Substitutions in a minibinder against a universal stress protein

A phenylalanine in a loop near the target's N-terminus marks one edge of this site, which continues across helices bearing alanines, larger nonpolar residues and several glutamates. The target is a universal stress protein from Poribacteria bacterium, and the binder is a helical minibinder of 63 residues. All structures and outcomes here are computed, with no measured affinity behind them.

Target sequence: MIKIKLILLPTDFSECSSQALTYALSFARRYKTKLILLHVIDADEYIAYAEESTSELSPDSRAKIIQAMKEAASESFEQFLKGQNLEGIEIETEMLEGTPFVEIARYATELSVDMIVIGTHGQTAQINPFLGSTAEKVVRQAPCPVLSVKPGEHQFVRRE

Starting binder: SRVKYYYFLAELLVEKVGYSPEMALRIVDAMMRKSSKDLEELRREFEEVRRRFEEWLRRRRRQ

Computed backbone of the complex, before any changes:
């Protein structure tokens, strides 16, 4: 008997993570679980680049950039779920700051997540490298089973 | 898609943070490059972000 109460879906809002969403929704509906969508804001190098490249703002724009990234993620969650059948599913969204695989594993441990569903590209293609790299590290570090969803070739869950 | 995330971010970098449009696109470009190793997909996605952002700028200027 499968006992799943909490599923975590880390997402960068890519097409690959949209395919993973299809699986996460199916499992959540099938087993009547809570589903948490997680986006991790990894801004350190990008913020440093922005601060180095601009003379238009005060020197300390880190907090402003992080807040803009959070607002963009909120809009993206709404668009990510638009058109999905969410009937009967308890869904929450969450944002964390830090290194994606580190924060995903930590959050899954803290909440006793039963399964992580994450999008990835096929290792041999290297076409979508950031999801591949994060997914690979999540598989190694996760405190629970990980379902990694590859785009394109074989799908056993269809969008309803 | 992450395209929607990044063009929302570019708009907010201008409206809320106060960057110039050119700087907002540079920041978004840098962020997208960090998160991608597929240069062709990156180029296609960033071109779409740029197109949507420039359309937003045109509408904003007309108002």
């Amino acid at each position: 008997m499968i006992k799943i109460k909490l599923i975590l879906l880390p997402t960068d809002f890519s097409e690959c993570s949209s395919q993973a969403l299809t699986y996460a929704l199916s499992f959540a509906r099938r087993y009547k679980t809570k589903l948490i969508l997680l986006h991790v804001i990894d801004a350190d190098e990008y913020i440093a680049y922005a601060e180095e490249s601009t003379s238009e703002l005060s020197p300390d724009s880190r907090a402003k950039i992080i807040q803009a990234m959070k607002e963009a993620a909120s809009e993206s969650f709404e668009q990510f779920l638009k058109g999905q059948n969410l009937e009967g599913i308890e869904i929450e969204t969450e944002m964390l700051e830090g290194t994606p695989f580190v924060e995903i594993a930590r959050y899954a441990t803290e909440l006793s997540v039963d399964m992580i569903v994450i999008g990835t590209h096929g290792q041999t293609a290297q076409i979508n490298p950031f999801l591949g790299s994060t997914a690979e590290k999540v598989v190694r570090q996760a405190p629970c089973p990980v379902l990694s969803v590859k785009p394109g070739e074989h799908q056993f869950v269809r969008r309803e | 898609s992450r395209v929607k995330y990044y063009y929302f971010l570019a708009e907010l970098l201008v409206e809320k943070v106060g960057y110039s449009p050119e700087m907002a696109l540079r920041i978004v470009d840098a962020m997208m490059r960090k998160s991608s190793k597929d240069l062709e997909e990156l180029r296609r996605e960033f071109e779409e972000v740029r197109r949507r952002f420039e359309e937003w700028l045109r509408r904003r200027r007309r108002q």

Initially, binder helix 1 lays Y5, F8, L9 and L12 along the target helix spanning A68 to Q79, with Y5 also reaching that phenylalanine, F13. Helix 2 meets the target between E45 and T54. Every substitution is made in the binder, on the best design so far, called the parent sequence.

Mutant 1 combines L to M at position 9 with E to N at position 41, and ranks worse. In the parent, L9 rests on target A68 and M69, while E41 in helix 3 has no stable partner. The mutant cannot be placed reliably, so a preference for branched leucine over flexible methionine is only an inference.

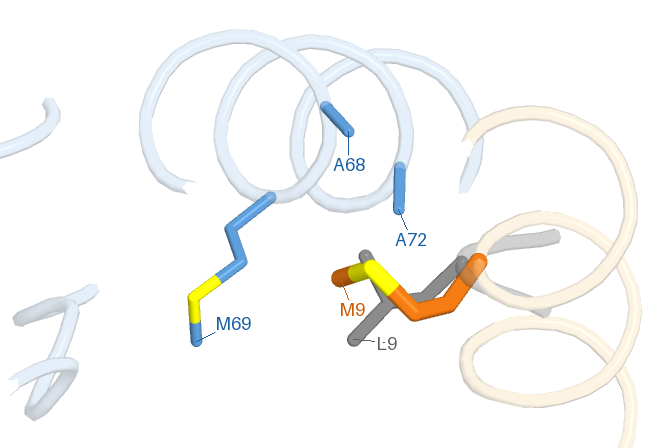
L to M at position 9 beside target A68, M69 and A72, with the old side chain gray, the new one orange and target residues blue. Dashes in these pictures mark polar contacts in a single prediction; the text counts only contacts that most of the models share.

Mutant 2, S to M at position 1 and K to V at position 34, is predicted to weaken binding. The terminal S1 only grazes target F13 and S14, whereas K34 in helix 2 forms a salt bridge with target E45. Valine cannot pair with a charge, a plausible cost, though the mutant's binding mode is uncertain.

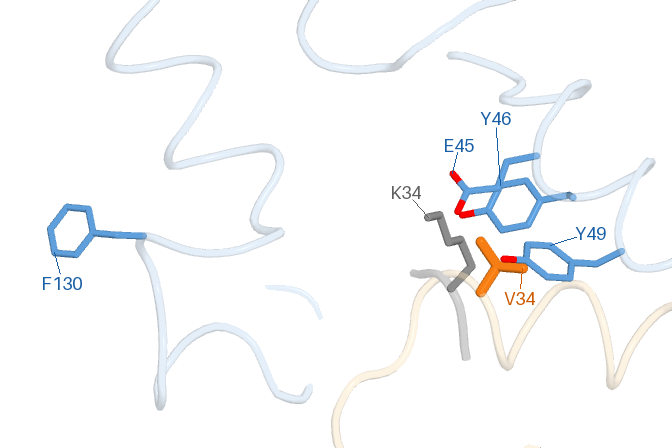
K to V at position 34, with target E45, Y46, Y49 and F130.

Mutant 3 pairs L to M at position 9 with S to F at position 35 and underperforms in silico. S35 in helix 2 has no persistent contact to lose, and no dependable complex emerges. A second setback with M9 suggests that target A68 and M69 prefer leucine, but neither mutant isolates it.

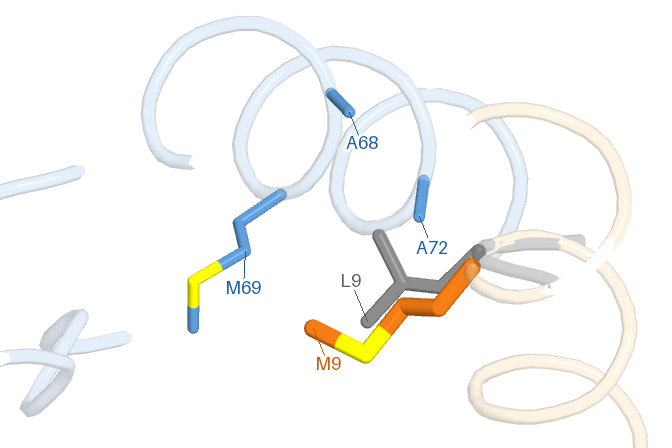
L to M at position 9, overlaid on the parent's pose, with target A68, M69 and A72.

With R to M at position 2 and E to A at position 41, predicted affinity falls for mutant 4. R2 in helix 1 brushes target D12, F13 and S14, so methionine may forfeit an attraction to the aspartate. Binder E41 has no lasting contact, and the mutant's placement is too uncertain to test this explanation.

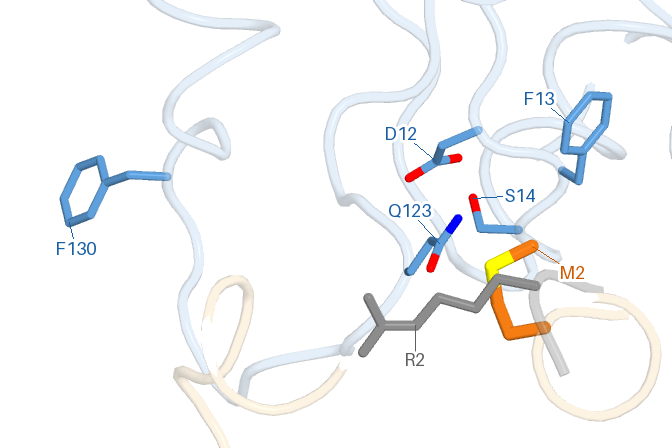
R to M at position 2, with target D12, F13, S14, Q123 and F130.

Mutant 5, M to E at position 23 and E to M at position 41, ranks better. In helix 2, M23 lies against target S53 and T54, while its replacement hydrogen-bonds to target S55. A carboxylate plausibly suits this hydroxyl-rich loop. Position 41 makes no regular contact either way, though it could contribute indirectly. Both substitutions enter the parent sequence.

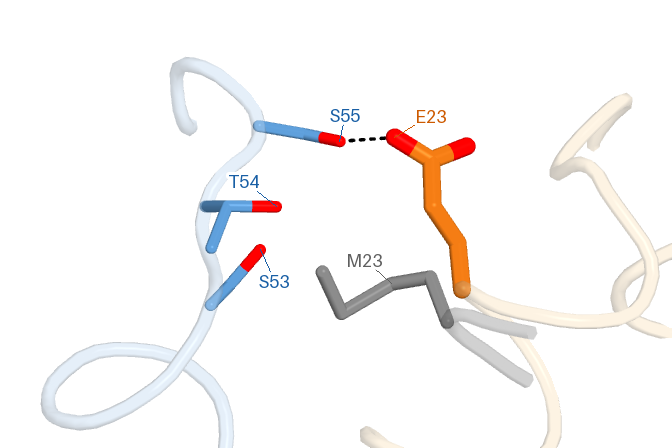
M to E at position 23, with target S53, T54 and S55.

Mutant 6 carries Y to L at position 19 and S to A at position 35, and predicted affinity rises sharply. In the current parent, loop residue Y19 touches target I65 and hydrogen-bonds to Y49, and binder S35 hydrogen-bonds to target E45. L19 and A35 merely skim Y49 and E45, respectively. Elsewhere, binder K4 gains a hydrogen bond to target Q79, Y5 a contact with target S76, and R26 a salt bridge to target E52. The smaller side chains may let both helices seat better. Both are kept.

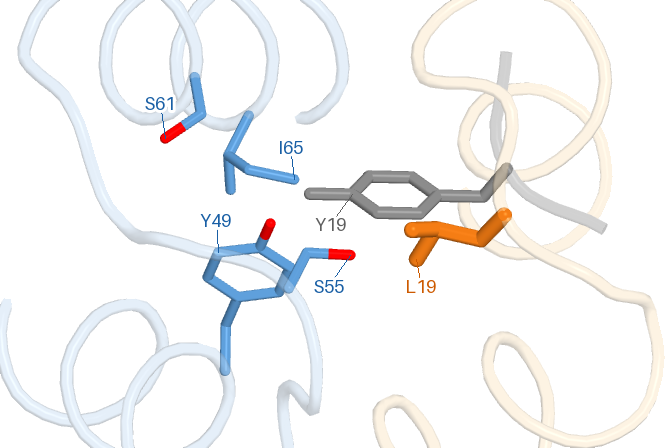
Y to L at position 19, with target Y49, S55, S61 and I65.

Mutant 7, E to R at position 11 and L to M at position 13, outperforms its parent in silico. Both sit in helix 1, where position 11 has no steady partner before or after. L13 hardly reaches target I65, but the longer methionine settles against it, which may explain the gain. Binder Y5 also adds a hydrogen bond to target E45, and I27 meets target E52. This becomes the parent sequence.

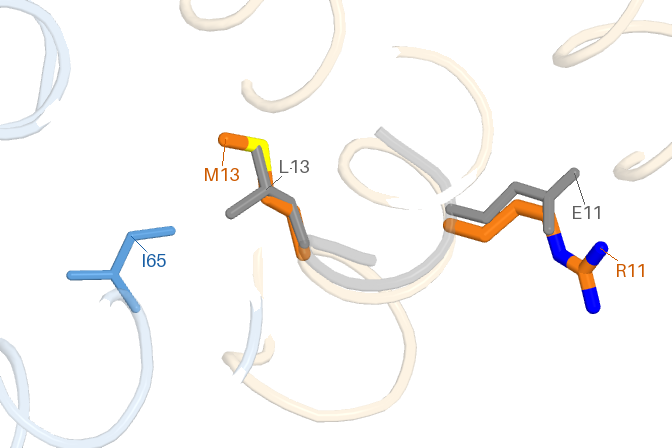
L to M at position 13 and E to R at position 11, with target I65.

Mutant 8 introduces M to F at position 31 and A to G at position 35, and ranks worse. M31 in helix 2 rests on target E45 and A48; F31 instead engages Y46, I47, A50, I65 and M69, while G35 newly grazes target T124. The binder shifts, gaining helix 2 contacts but separating R2 from target S14 and K4 from target Q79. Extra packing on one helix seems to cost the other its fit.

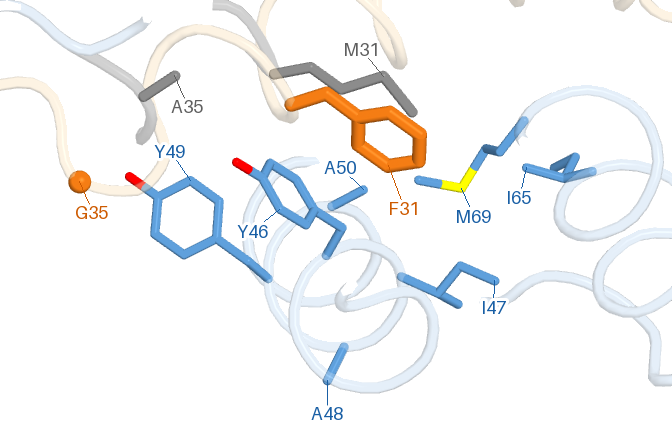
M to F at position 31 and A to G at position 35, with target Y46 through A50, I65 and M69.

In mutant 9, L to Y at position 9 and M to W at position 31 are predicted to weaken binding greatly. The parent's side chains lie against target A68 and M69, and E45 and A48, respectively. Large rings may not fit over these alanines, although there is no trustworthy pose to show a clash.

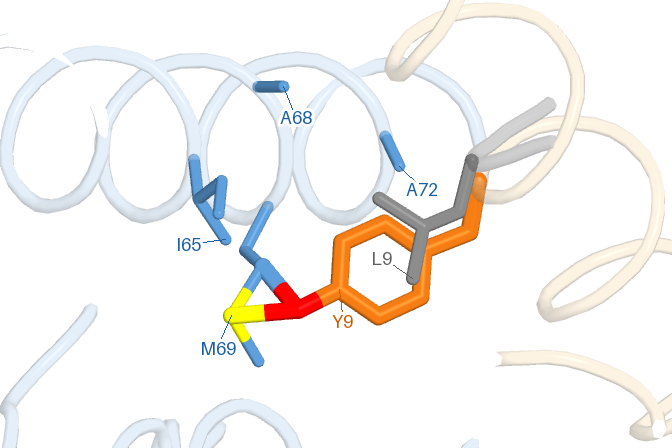
L to Y at position 9, with target I65, A68, M69 and A72.

Mutant 10, S to G at position 36 and K to G at position 37, ranks far worse. The binder loop loses the hydrogen bond from S36 to target Q123, and position 37 trades a faint contact with Q123 for one with I127. Binder M13, E23 and K34 also lose contacts with target I65, the T54 backbone and D44, respectively. Adjacent glycines may make the loop too flexible.

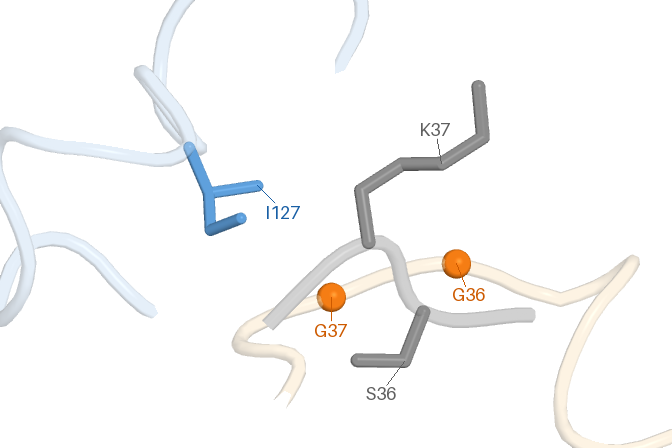
S to G at position 36 and K to G at position 37, with the parent overlaid on the new pose beside target I127.

Predicted affinity falls with mutant 11, M to L at position 13 and S to G at position 36. Leucine again only brushes target I65, glycine gives up the bond to target Q123, and binder E23 loses its hydrogen bonds to target T54. This fits useful roles for both M13 and S36 without separating them.

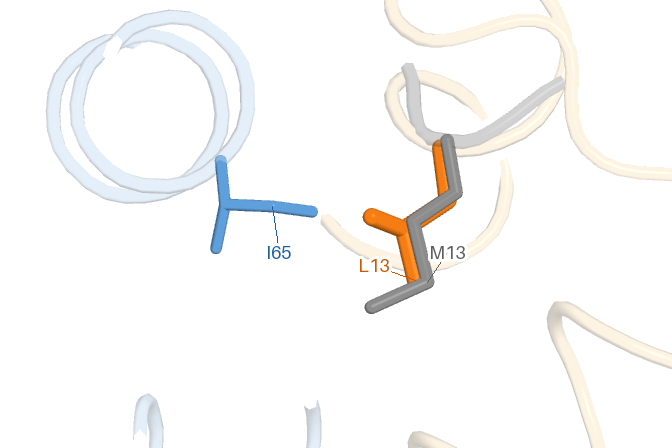
M to L at position 13, with target I65.

Mutant 12 combines R to W at position 2 with A to T at position 35 and underperforms badly in silico. R2 lies on target D12 and S14, whereas tryptophan goes to Q123. Binder T35 and D38 pick up target Y46 and I127, but K4 leaves target Q79 and Y5 leaves target F13. The new contacts apparently cannot offset a loosened helix 1.

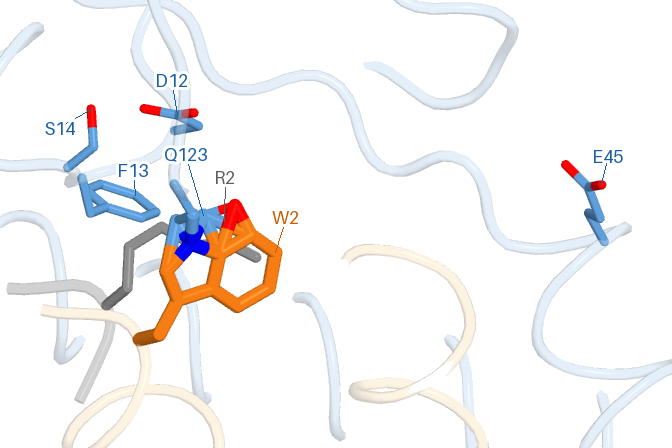
R to W at position 2, with target D12, F13, S14, E45 and Q123.

For mutant 13, Y to V at position 6 and K to Y at position 16, predicted affinity falls steeply. In the parent's helix 1, Y6 hydrogen-bonds to target E45 and K16 forms a salt bridge with target E71. Removing the hydroxyl and the charge probably deprives both glutamates of a partner, though the mutant's pose is unresolved.

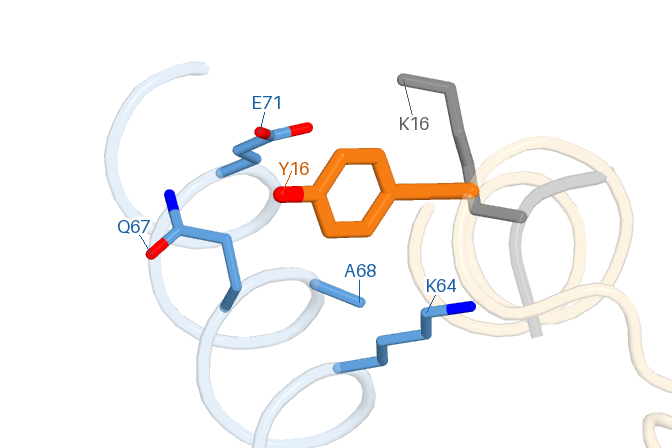
K to Y at position 16, with target K64, Q67, A68 and E71.

Mutant 14, R to Y at position 26 and K to Y at position 37, ranks much worse. R26 holds target E52 by a salt bridge and a bond to its backbone; Y26 simply leans on target S53. Position 37 moves from grazing target Q123 to engaging H121 and the Q126 backbone. The binder shifts, making new helix 2 contacts while Y5 and Y6 lose their bonds to target E45 and M13 leaves target I65. Either substitution could drive the move.

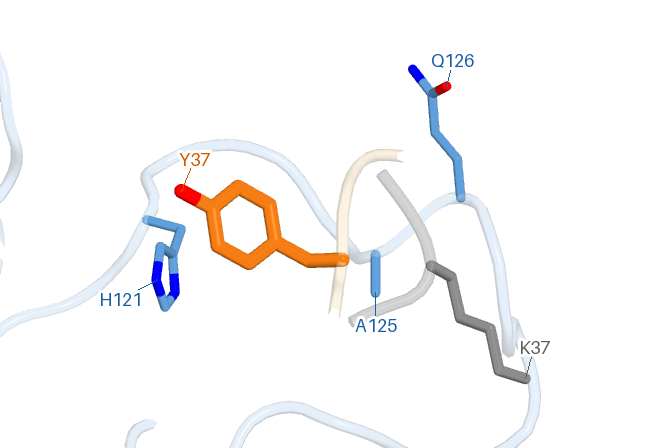
K to Y at position 37, with target H121, A125 and Q126.

Mutant 15 has M to L at position 41 and E to W at position 45, and is predicted to weaken binding markedly. In helix 3, only a faint touch from M41 to target Q123 disappears, and position 45 stays off the interface. Binder K37 gains target I127, while M13 and E23 lose target I65 and T54. The substituted residues' own contacts do not explain so large an effect.

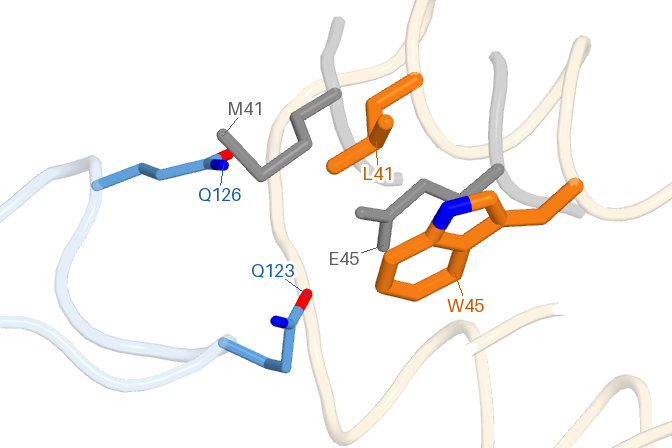
M to L at position 41 and E to W at position 45, with target Q123 and Q126.

Mutant 16, R to I at position 2 and E to N at position 45, underperforms by a wide margin in silico. Position 2 exchanges target D12 and S14 for Q123, and binder position 45 still has no stable partner. Binder Y5, M13 and E23 lose contacts with target E45, I65 and the T54 backbone. Every nonpolar replacement of R2 accompanies a decline, suggesting that arginine helps position helix 1.

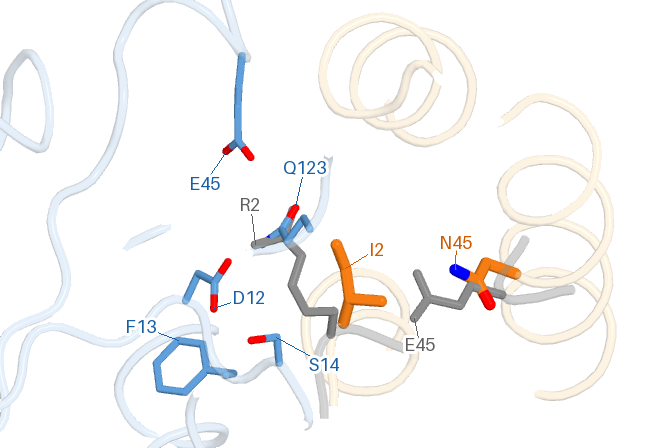
R to I at position 2 and E to N at position 45, with target D12, F13, S14, E45 and Q123.

The best design is mutant 7, which ranks far better than the start and has a confidently predicted interface. It carries R11, M13, L19, E23, A35 and M41.

Final binder: SRVKYYYFLARLMVEKVGLSPEEALRIVDAMMRKASKDLEMLRREFEEVRRRFEEWLRRRRRQ

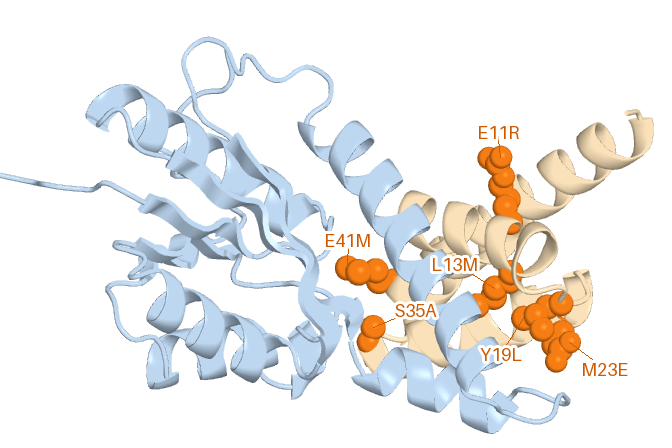
The final complex, with the target pale blue, the binder pale orange and side chains that differ from the start as orange spheres.

The predictions favor a nonpolar face on binder helix 1: aromatic Y5 and F8 around target A72, and aliphatic L9, L12, M13 and V17 along target K64 to A72. On helix 2, I27, A30 and M31 cover target E45 to E52. Around this core they favor donors and positive charges facing the target's glutamates, with Y5 and Y6 on E45, K16 on E71, R26 on E52 and K34 on E51. At the edges, binder R2 meets target D12, and K4, E23 and S36 hydrogen-bond to target Q79, T54 and Q123. Leucine at position 19 and alanine at position 35 are favored together.

Because substitutions come in pairs, individual roles remain inferred. The predictions disfavor aromatic bulk at binder positions 9 and 31, glycine at positions 35 to 37, and loss of positive charge at positions 2, 16, 26 and 34. They also disfavor new contacts gained at the expense of helix 1's fit.